# Reading a Nanobody Interface with a Cupin Protein

The target is a cupin domain-containing protein from Gammaproteobacteria, possibly a single domain of it.

Target sequence: PLTQIFTNEAGNSSSQPLIRRNEQAEWRDPETGYIRRTVSPSNLKLPFQIVEIEFPPHSRITYETNESSRVVQQQLWVVEGKIEIQLGETSYALGQGDCLAMQLDQPVIYSNHSAQVARYILVVSNQLVPALKESL

Its site spans strands bearing Trp27, Arg36, Tyr63 and Glu64, along with nearby loops and helices.

Starting nanobody: EVQLVESGGGLVQAGESLRLSCAASGSLPDTAIWGWYRQPPGKQREGVAAILPEGLTGYAESVKGRFAISKANAKNTVYLQMNSLRPEDTAVYYCKVLNGTTDYWGQGTQVTVSS

Modelled complex:
Amino acid sequence: PLTQIFTNEAGNSSSQPLIRRNEQAEWRDPETGYIRRTVSPSNLKLPFQIVEIEFPPHSRITYETNESSRVVQQQLWVVEGKIEIQLGETSYALGQGDCLAMQLDQPVIYSNHSAQVARYILVVSNQLVPALKESL
Amino acid sequence: EVQLVESGGGLVQAGESLRLSCAASGSLPDTAIWGWYRQPPGKQREGVAAILPEGLTGYAESVKGRFAISKANAKNTVYLQMNSLRPEDTAVYYCKVLNGTTDYWGQGTQVTVSS
Repeated sequence: PLTQIFTNEAGNSSSQPLIRRNEQAEWRDPETGYIRRTVSPSNLKLPFQIVEIEFPPHSRITYETNESSRVVQQQLWVVEGKIEIQLGETSYALGQGDCLAMQLDQPVIYSNHSAQVARYILVVSNQLVPALKESL
Repeated sequence: EVQLVESGGGLVQAGESLRLSCAASGSLPDTAIWGWYRQPPGKQREGVAAILPEGLTGYAESVKGRFAISKANAKNTVYLQMNSLRPEDTAVYYCKVLNGTTDYWGQGTQVTVSS
């Protein structure tokens, strides 16, 4: 049985660098049912956060964003299954083990065309950084 | 210990606009996810819009292009701009915040769109 206790009163979650799996917040997207789990401790001011996504089969979600000279940087690392990422006009097909570095400065579409769950890790900057206009 | 206060609901005619606000009391981490949900008369509560910590916004298909969620970081407040309202948008609208392991809900604000 899984512990369902989520509490700000837990001693380990209030001041510790460690967060246990059963203390990690999960958010279920009401449209697609995907699960977003915030892996990083939320009570610390960290420069990045780690998020795990469990993305259902045959599902698609579109996110909007604004353009800016300062944007969120994200890396997406697939640990199970397949996911297609469309950034603006460019699509990337990712399989197990693949990693995509991306800026969140244009619309993004996540698509799992397969019959299997896609599971991937996001590393997301907590700070806005300059857009990578001239990287390489 | 976080309290959400919604405002901006009311009665409007089809085609008009409303802006809902949801202000949070207390401190929220950068990882908080904000969402708007609605419960139409006689139906289950459904998701409307969400804004993720990284600034991505998502919308239910029925409102895409008409509604816009935004966040004022300095005010700990999220907004829902509702344009081109239709009678089927009539519902109690709820703000939701996931803060760590706890979901917080507002009291709800009634939006009624007359034909």

Both the complexes and the binding outcomes drawn from them are computed predictions, not measurements. Numbering runs sequentially along each chain rather than by an antibody scheme. Each trial alters the baseline, the best design so far, and is compared with it.

## Gly55Lys and Leu56Tyr

Q: What happens when these CDR2 neighbours both grow?

A: Predicted binding is reduced, and the baseline stays. Tyr56 retains leucine's contacts with target Tyr63 and Leu104 and hydrogen-bonds to Tyr110, while Lys55 reaches target Leu128. However, binder Leu52 loses target Tyr63 and binder Glu54 loses target Val72, which may outweigh the gains.

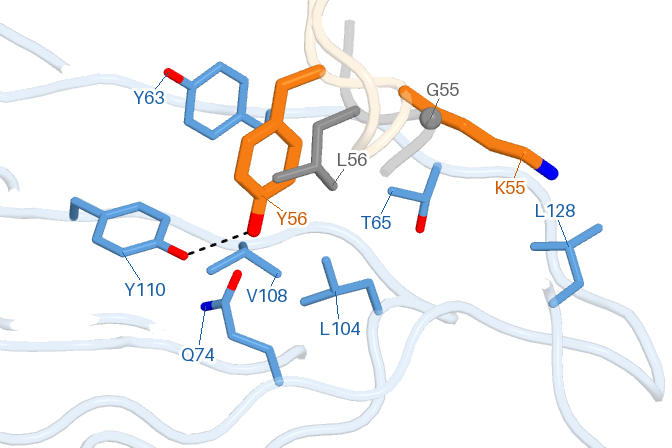
Gly55Lys and Leu56Tyr near target Tyr63, Tyr110 and Leu128, with old side chains gray, new ones orange and target residues blue. These views use one predicted model apiece and draw its polar contacts as dashes; some don't hold up in repeat predictions, and the text doesn't count them.

## Glu54Ser and Gly100Val

Q: How does the design fare with serine in CDR2 and valine in CDR3?

A: It scores far below the baseline and is dropped. The variant cannot be placed reliably. Glu54 normally forms a salt bridge with target Arg36 and rests against Val72, Leu104 and Val124. Losing it is a plausible cause, though Val100 may contribute.

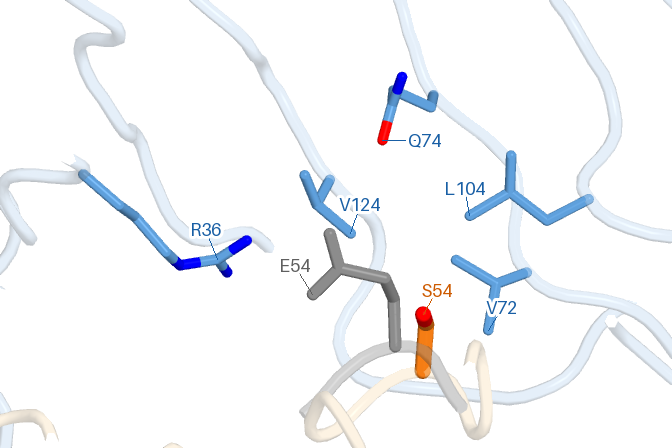
Glu54Ser overlaid on the earlier pose, beside target Arg36, Val72 and Val124.

## Leu56Val and Thr101Ser

Q: What comes of trimming side chains in CDR2 and CDR3?

A: Predicted binding is much weaker, so the pair is discarded. In the baseline, Leu56 meets target Tyr63 and Leu104, and Thr101 meets target Glu23. The variant has no dependable placement, and this trial cannot separate the swaps.

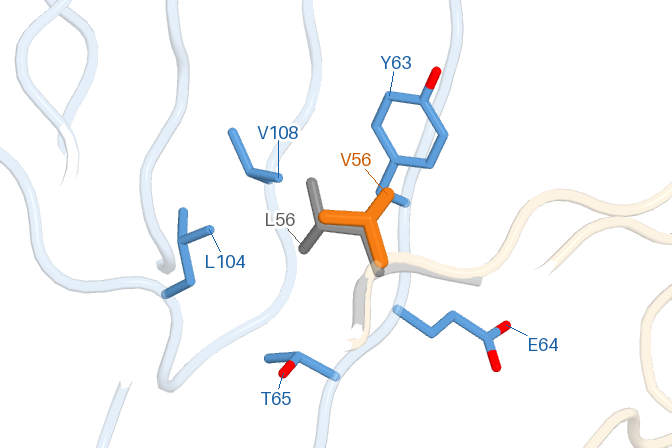
Leu56Val overlaid on the earlier pose, near target Tyr63 and Leu104.

## Gly58Thr and Thr101Ser

Q: What if Thr101Ser instead accompanies a threonine in CDR2?

A: Predicted binding is improved, and both swaps join the baseline. Where glycine hardly reaches the surface, Thr58 lies against target Ile61 and Tyr63 and hydrogen-bonds to the Thr62 backbone. Ser101 gives up target Glu23, so Thr58 seems the likelier contributor, though it is not tested alone.

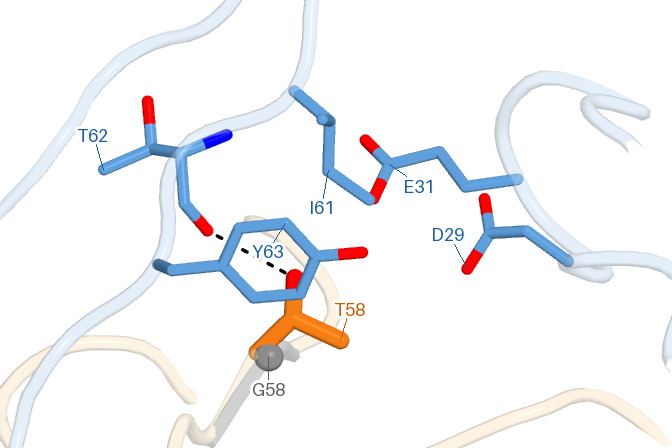
Gly58Thr beside target Ile61, Thr62 and Tyr63.

## Pro53Ile and Thr58Tyr

Q: How does CDR2 respond to these bulkier residues?

A: The modelled interaction gets much weaker, and neither is kept. No trustworthy pose emerges. Tyrosine may be too large for threonine's spot against target Ile61 and Tyr63, or removing the rigid proline near target Arg36 may reshape the loop.

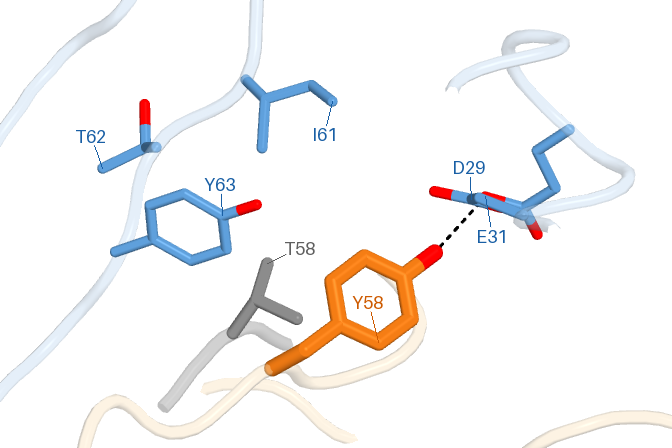
Thr58Tyr with target Ile61 and Tyr63.

## Leu56Ile

Q: Does exchanging this CDR2 leucine for its isomer matter?

A: The swap is predicted to diminish binding sharply, so leucine stays. Leu56 fits against target Tyr63 and Leu104, whereas the variant's position is uncertain. Isoleucine, like the valine tried earlier, branches next to the backbone, suggesting that this shape fits poorly here.

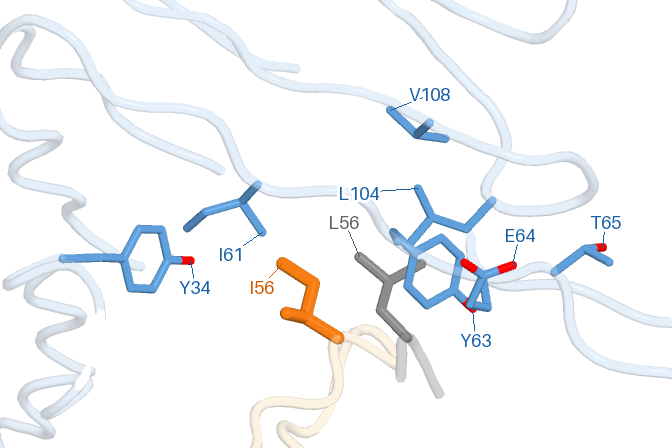
Leu56Ile among target Tyr63, Thr65 and Leu104.

## Ile33Gly and Thr57Ser

Q: What follows from removing a CDR1 side chain and trimming one in CDR2?

A: Predicted binding is about unchanged, and the baseline stands. Ser57 preserves the hydrogen bonds to the backbone of target Glu64. Gly33 loses target Trp27, perhaps offset by new hydrogen bonds between binder Asp30 and target Asn43.

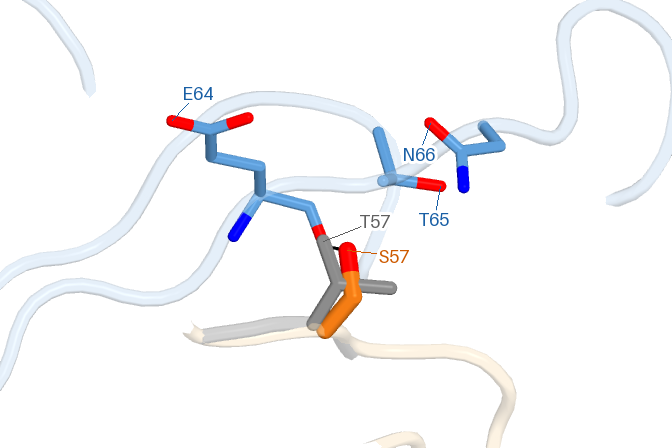
Thr57Ser alongside target Glu64, Thr65 and Asn66.

## Gly100Tyr

Q: What does an aromatic ring do at this CDR3 position?

A: It is predicted to boost binding and is carried forward. Glycine only grazes target Ala25 and Glu26, while tyrosine settles against Ile19 and Ser42. Binder Thr31 also gains a hydrogen bond to that serine. The ring probably covers previously unused surface.

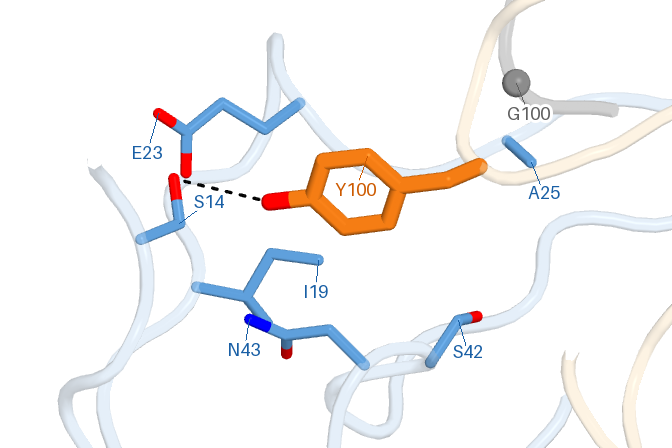
Gly100Tyr near target Ile19 and Ser42.

## Pro29Thr

Q: How does threonine compare with proline in CDR1?

A: It scores above the baseline and is adopted. Both residues touch target Ser42, and binder Leu98 loses target Ala25, so the contacts do not explain the gain.

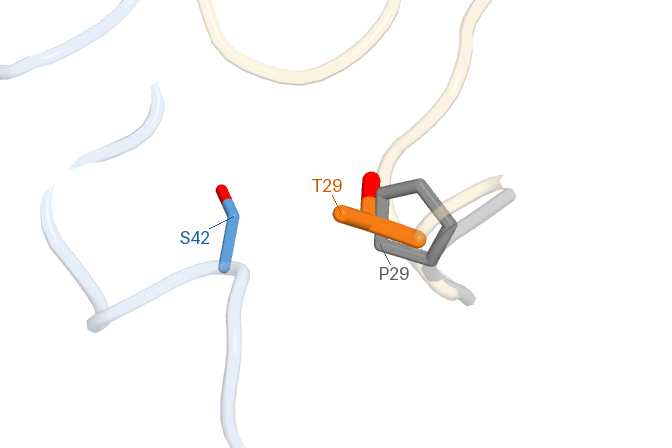
Pro29Thr next to target Ser42.

## Ile33Phe and Gly55Tyr

Q: What is the effect of adding rings to CDR1 and CDR2?

A: Predicted binding is greatly reduced, and both are rejected. Phe33 keeps target Trp27 and adds Arg36, but Tyr55 loses glycine's backbone hydrogen bond to target Asn66. The loop may need glycine's conformational freedom, although crowding by Phe33 is also possible.

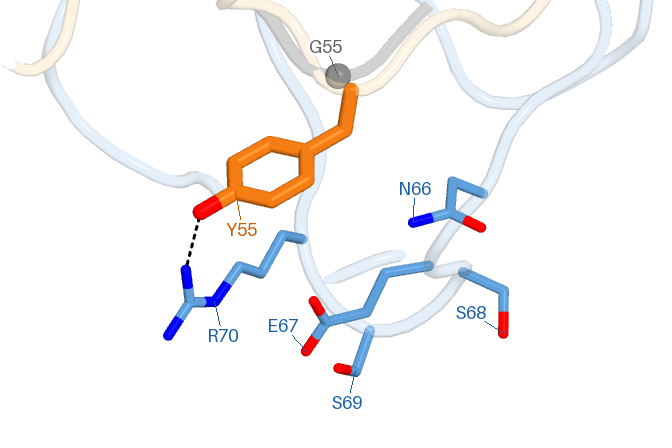
Gly55Tyr by target Asn66, Ser68 and Ser69.

## Asp30Ser

Q: What happens when this CDR1 residue loses its charge?

A: The variant scores about level with the baseline, which keeps Asp30. The salt bridge to target Lys45 disappears, and serine merely brushes target Gln49. That bridge apparently adds little, as is common for exposed ion pairs.

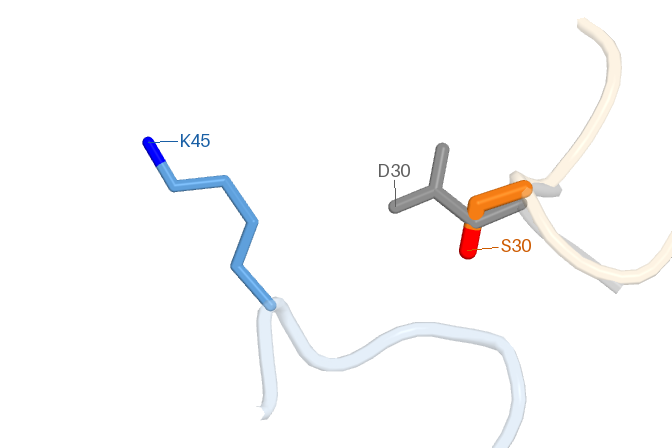
Asp30Ser opposite target Lys45.

## Thr31Tyr and Leu52Phe

Q: How do aromatic residues fare at these CDR1 and CDR2 positions?

A: The modelled interaction gets stronger, and both enter the baseline. Tyr31 still contacts target Thr38, Ser42 and Gln49, but hydrogen-bonds to Asn126 instead of Ser42. Phe52 adds target Trp27 and Arg36 to leucine's Tyr63 contact, and binder Leu98 regains target Ala25. A ring plausibly suits those flat aromatic and guanidinium groups, but neither swap can be credited alone.

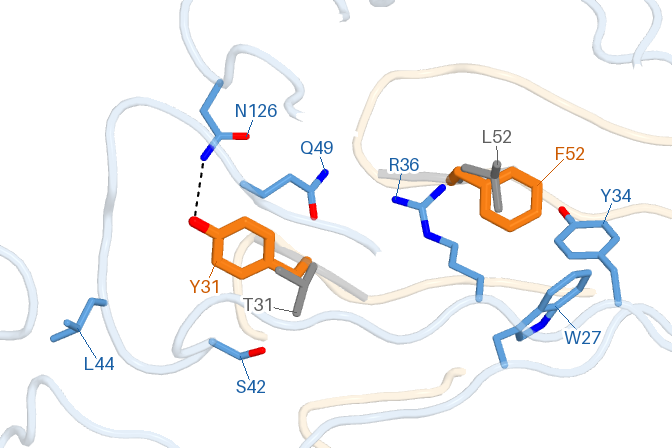
Thr31Tyr and Leu52Phe with target Trp27, Arg36, Ser42 and Asn126.

## Asp30Glu

Q: Does a longer acid in CDR1 make a difference?

A: Predicted binding is essentially the same, so aspartate remains. Glu30 touches target Lys45 without the salt bridge, again suggesting that the charge pair is dispensable.

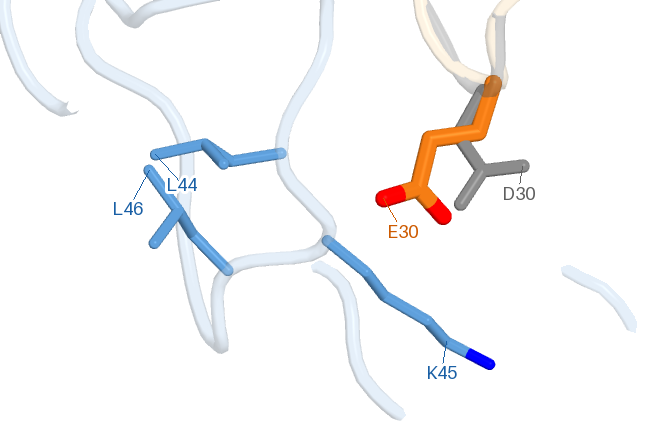
Asp30Glu near target Leu44, Lys45 and Leu46.

## Phe52Trp

Q: What does a larger ring bring to CDR2?

A: Predicted binding is far weaker, and Phe52 is retained. Tryptophan keeps phenylalanine's partners and adds target Tyr34. Meanwhile, target Trp27 loses binder Ala50 and meets binder Tyr37 and Lys96. The extra bulk may disturb the fit around Trp27.

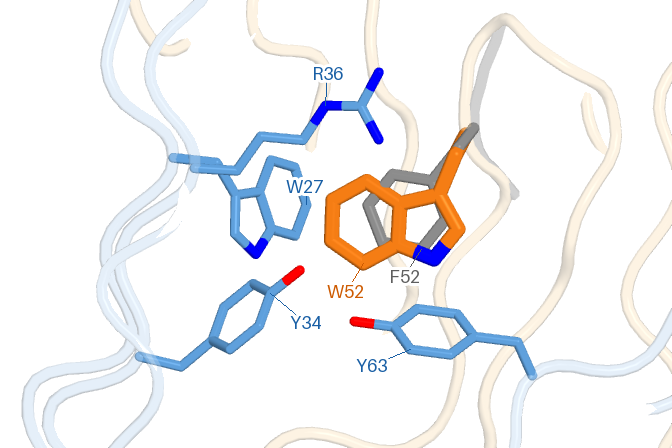
Phe52Trp among target Trp27, Tyr34, Arg36 and Tyr63.

## Leu56Gly

Q: What if this CDR2 side chain is removed altogether?

A: The design scores below the baseline and is set aside. Glycine loses target Leu104 and only skims Tyr63 and Thr65, probably sacrificing useful hydrophobic packing. The penalty is smaller than with isoleucine, suggesting that a misfitting shape costs more than a gap.

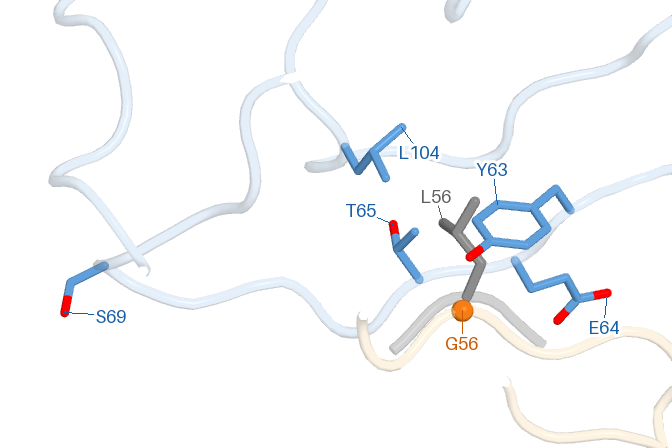
Leu56Gly facing target Tyr63, Thr65 and Leu104.

## Phe52Leu and Gly55Ser

Q: How does CDR2 do with leucine restored and a serine added?

A: The modelled interaction gets weaker, so the baseline holds. Leu52 keeps target Arg36 and Tyr63 but loses Trp27, and Ser55 lacks the backbone hydrogen bond to target Asn66. Either loss could be responsible.

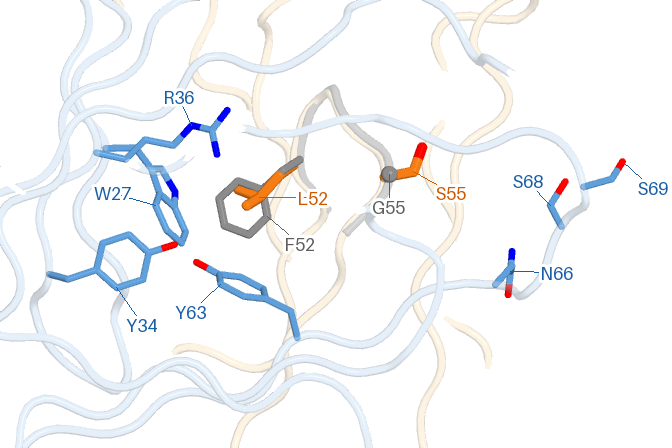
Phe52Leu and Gly55Ser near target Trp27, Arg36, Tyr63 and Asn66.

## Thr57Asn and Tyr100Met

Q: What results from an amide in CDR2 and methionine in CDR3?

A: Predicted binding is roughly unchanged, and neither is adopted. Asn57 maintains the backbone pairing with target Glu64 and adds a hydrogen bond to Asn66. Met100 contacts target Asn43 instead of Ser42. Binder Lys96 reaches target Trp27, and binder Ser101 hydrogen-bonds to the target's Ala25 backbone. Gains and losses may balance.

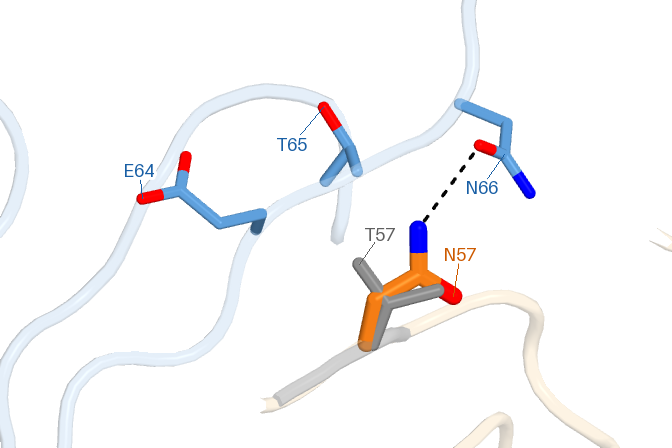
Thr57Asn beside target Glu64 and Asn66.

## Tyr59His

Q: How does a smaller, more polar ring perform in CDR2?

A: It scores on a par with the baseline, and tyrosine stays. Packing against target Glu64 gives way to a hydrogen bond, apparently an even trade, while binder Glu61 gains a backbone hydrogen bond to target Glu31.

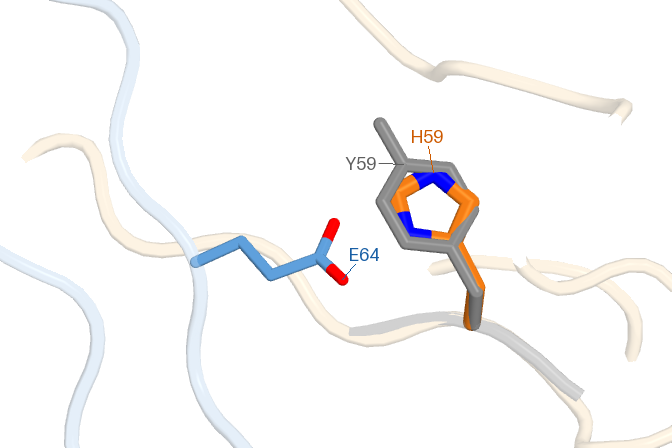
Tyr59His next to target Glu64.

## The resulting design

The overall best carries Pro29Thr, Thr31Tyr, Leu52Phe, Gly58Thr, Gly100Tyr and Thr101Ser. Its predicted binding is far stronger than the starting nanobody's, and its interface is modelled with confidence.

Final sequence: EVQLVESGGGLVQAGESLRLSCAASGSLTDYAIWGWYRQPPGKQREGVAAIFPEGLTTYAESVKGRFAISKANAKNTVYLQMNSLRPEDTAVYYCKVLNYSTDYWGQGTQVTVSS

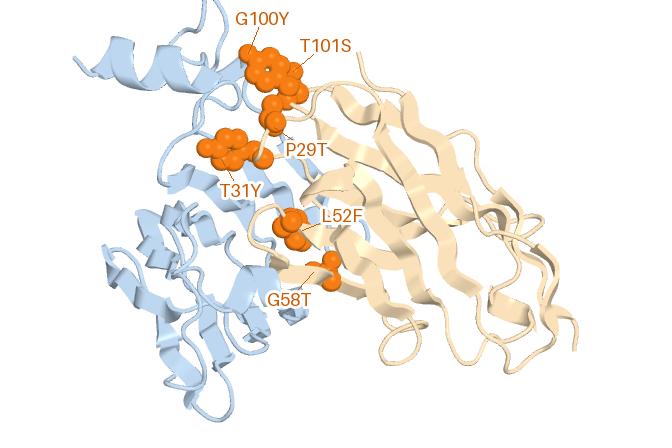
The final complex, with the target pale blue, the binder pale orange and side chains that differ from the start as orange spheres.

## What this target wants

The predictions favor an interface built around CDR2. It uses a medium-sized ring at 52 against target Trp27, Arg36 and Tyr63, glutamate at 54 for target Arg36, and leucine at 56 against target Tyr63 and Leu104. Glycine at 55 and a compact threonine at 58 flank the backbone pairing between binder 57 and target Glu64.

In the other loops, they favor Thr29, Tyr31 and a sizeable side chain at 100, all near target Ser42. Binder positions 30, 57 and 59 appear tolerant. The preferences at 31, 54, 55 and 58 rest on paired swaps and are less certain.

The predictions argue against tryptophan at 52 and against β-branched residues or glycine at 56. More tentatively, they discourage replacing Gly55, removing the acid at 54 or placing a large ring at 58.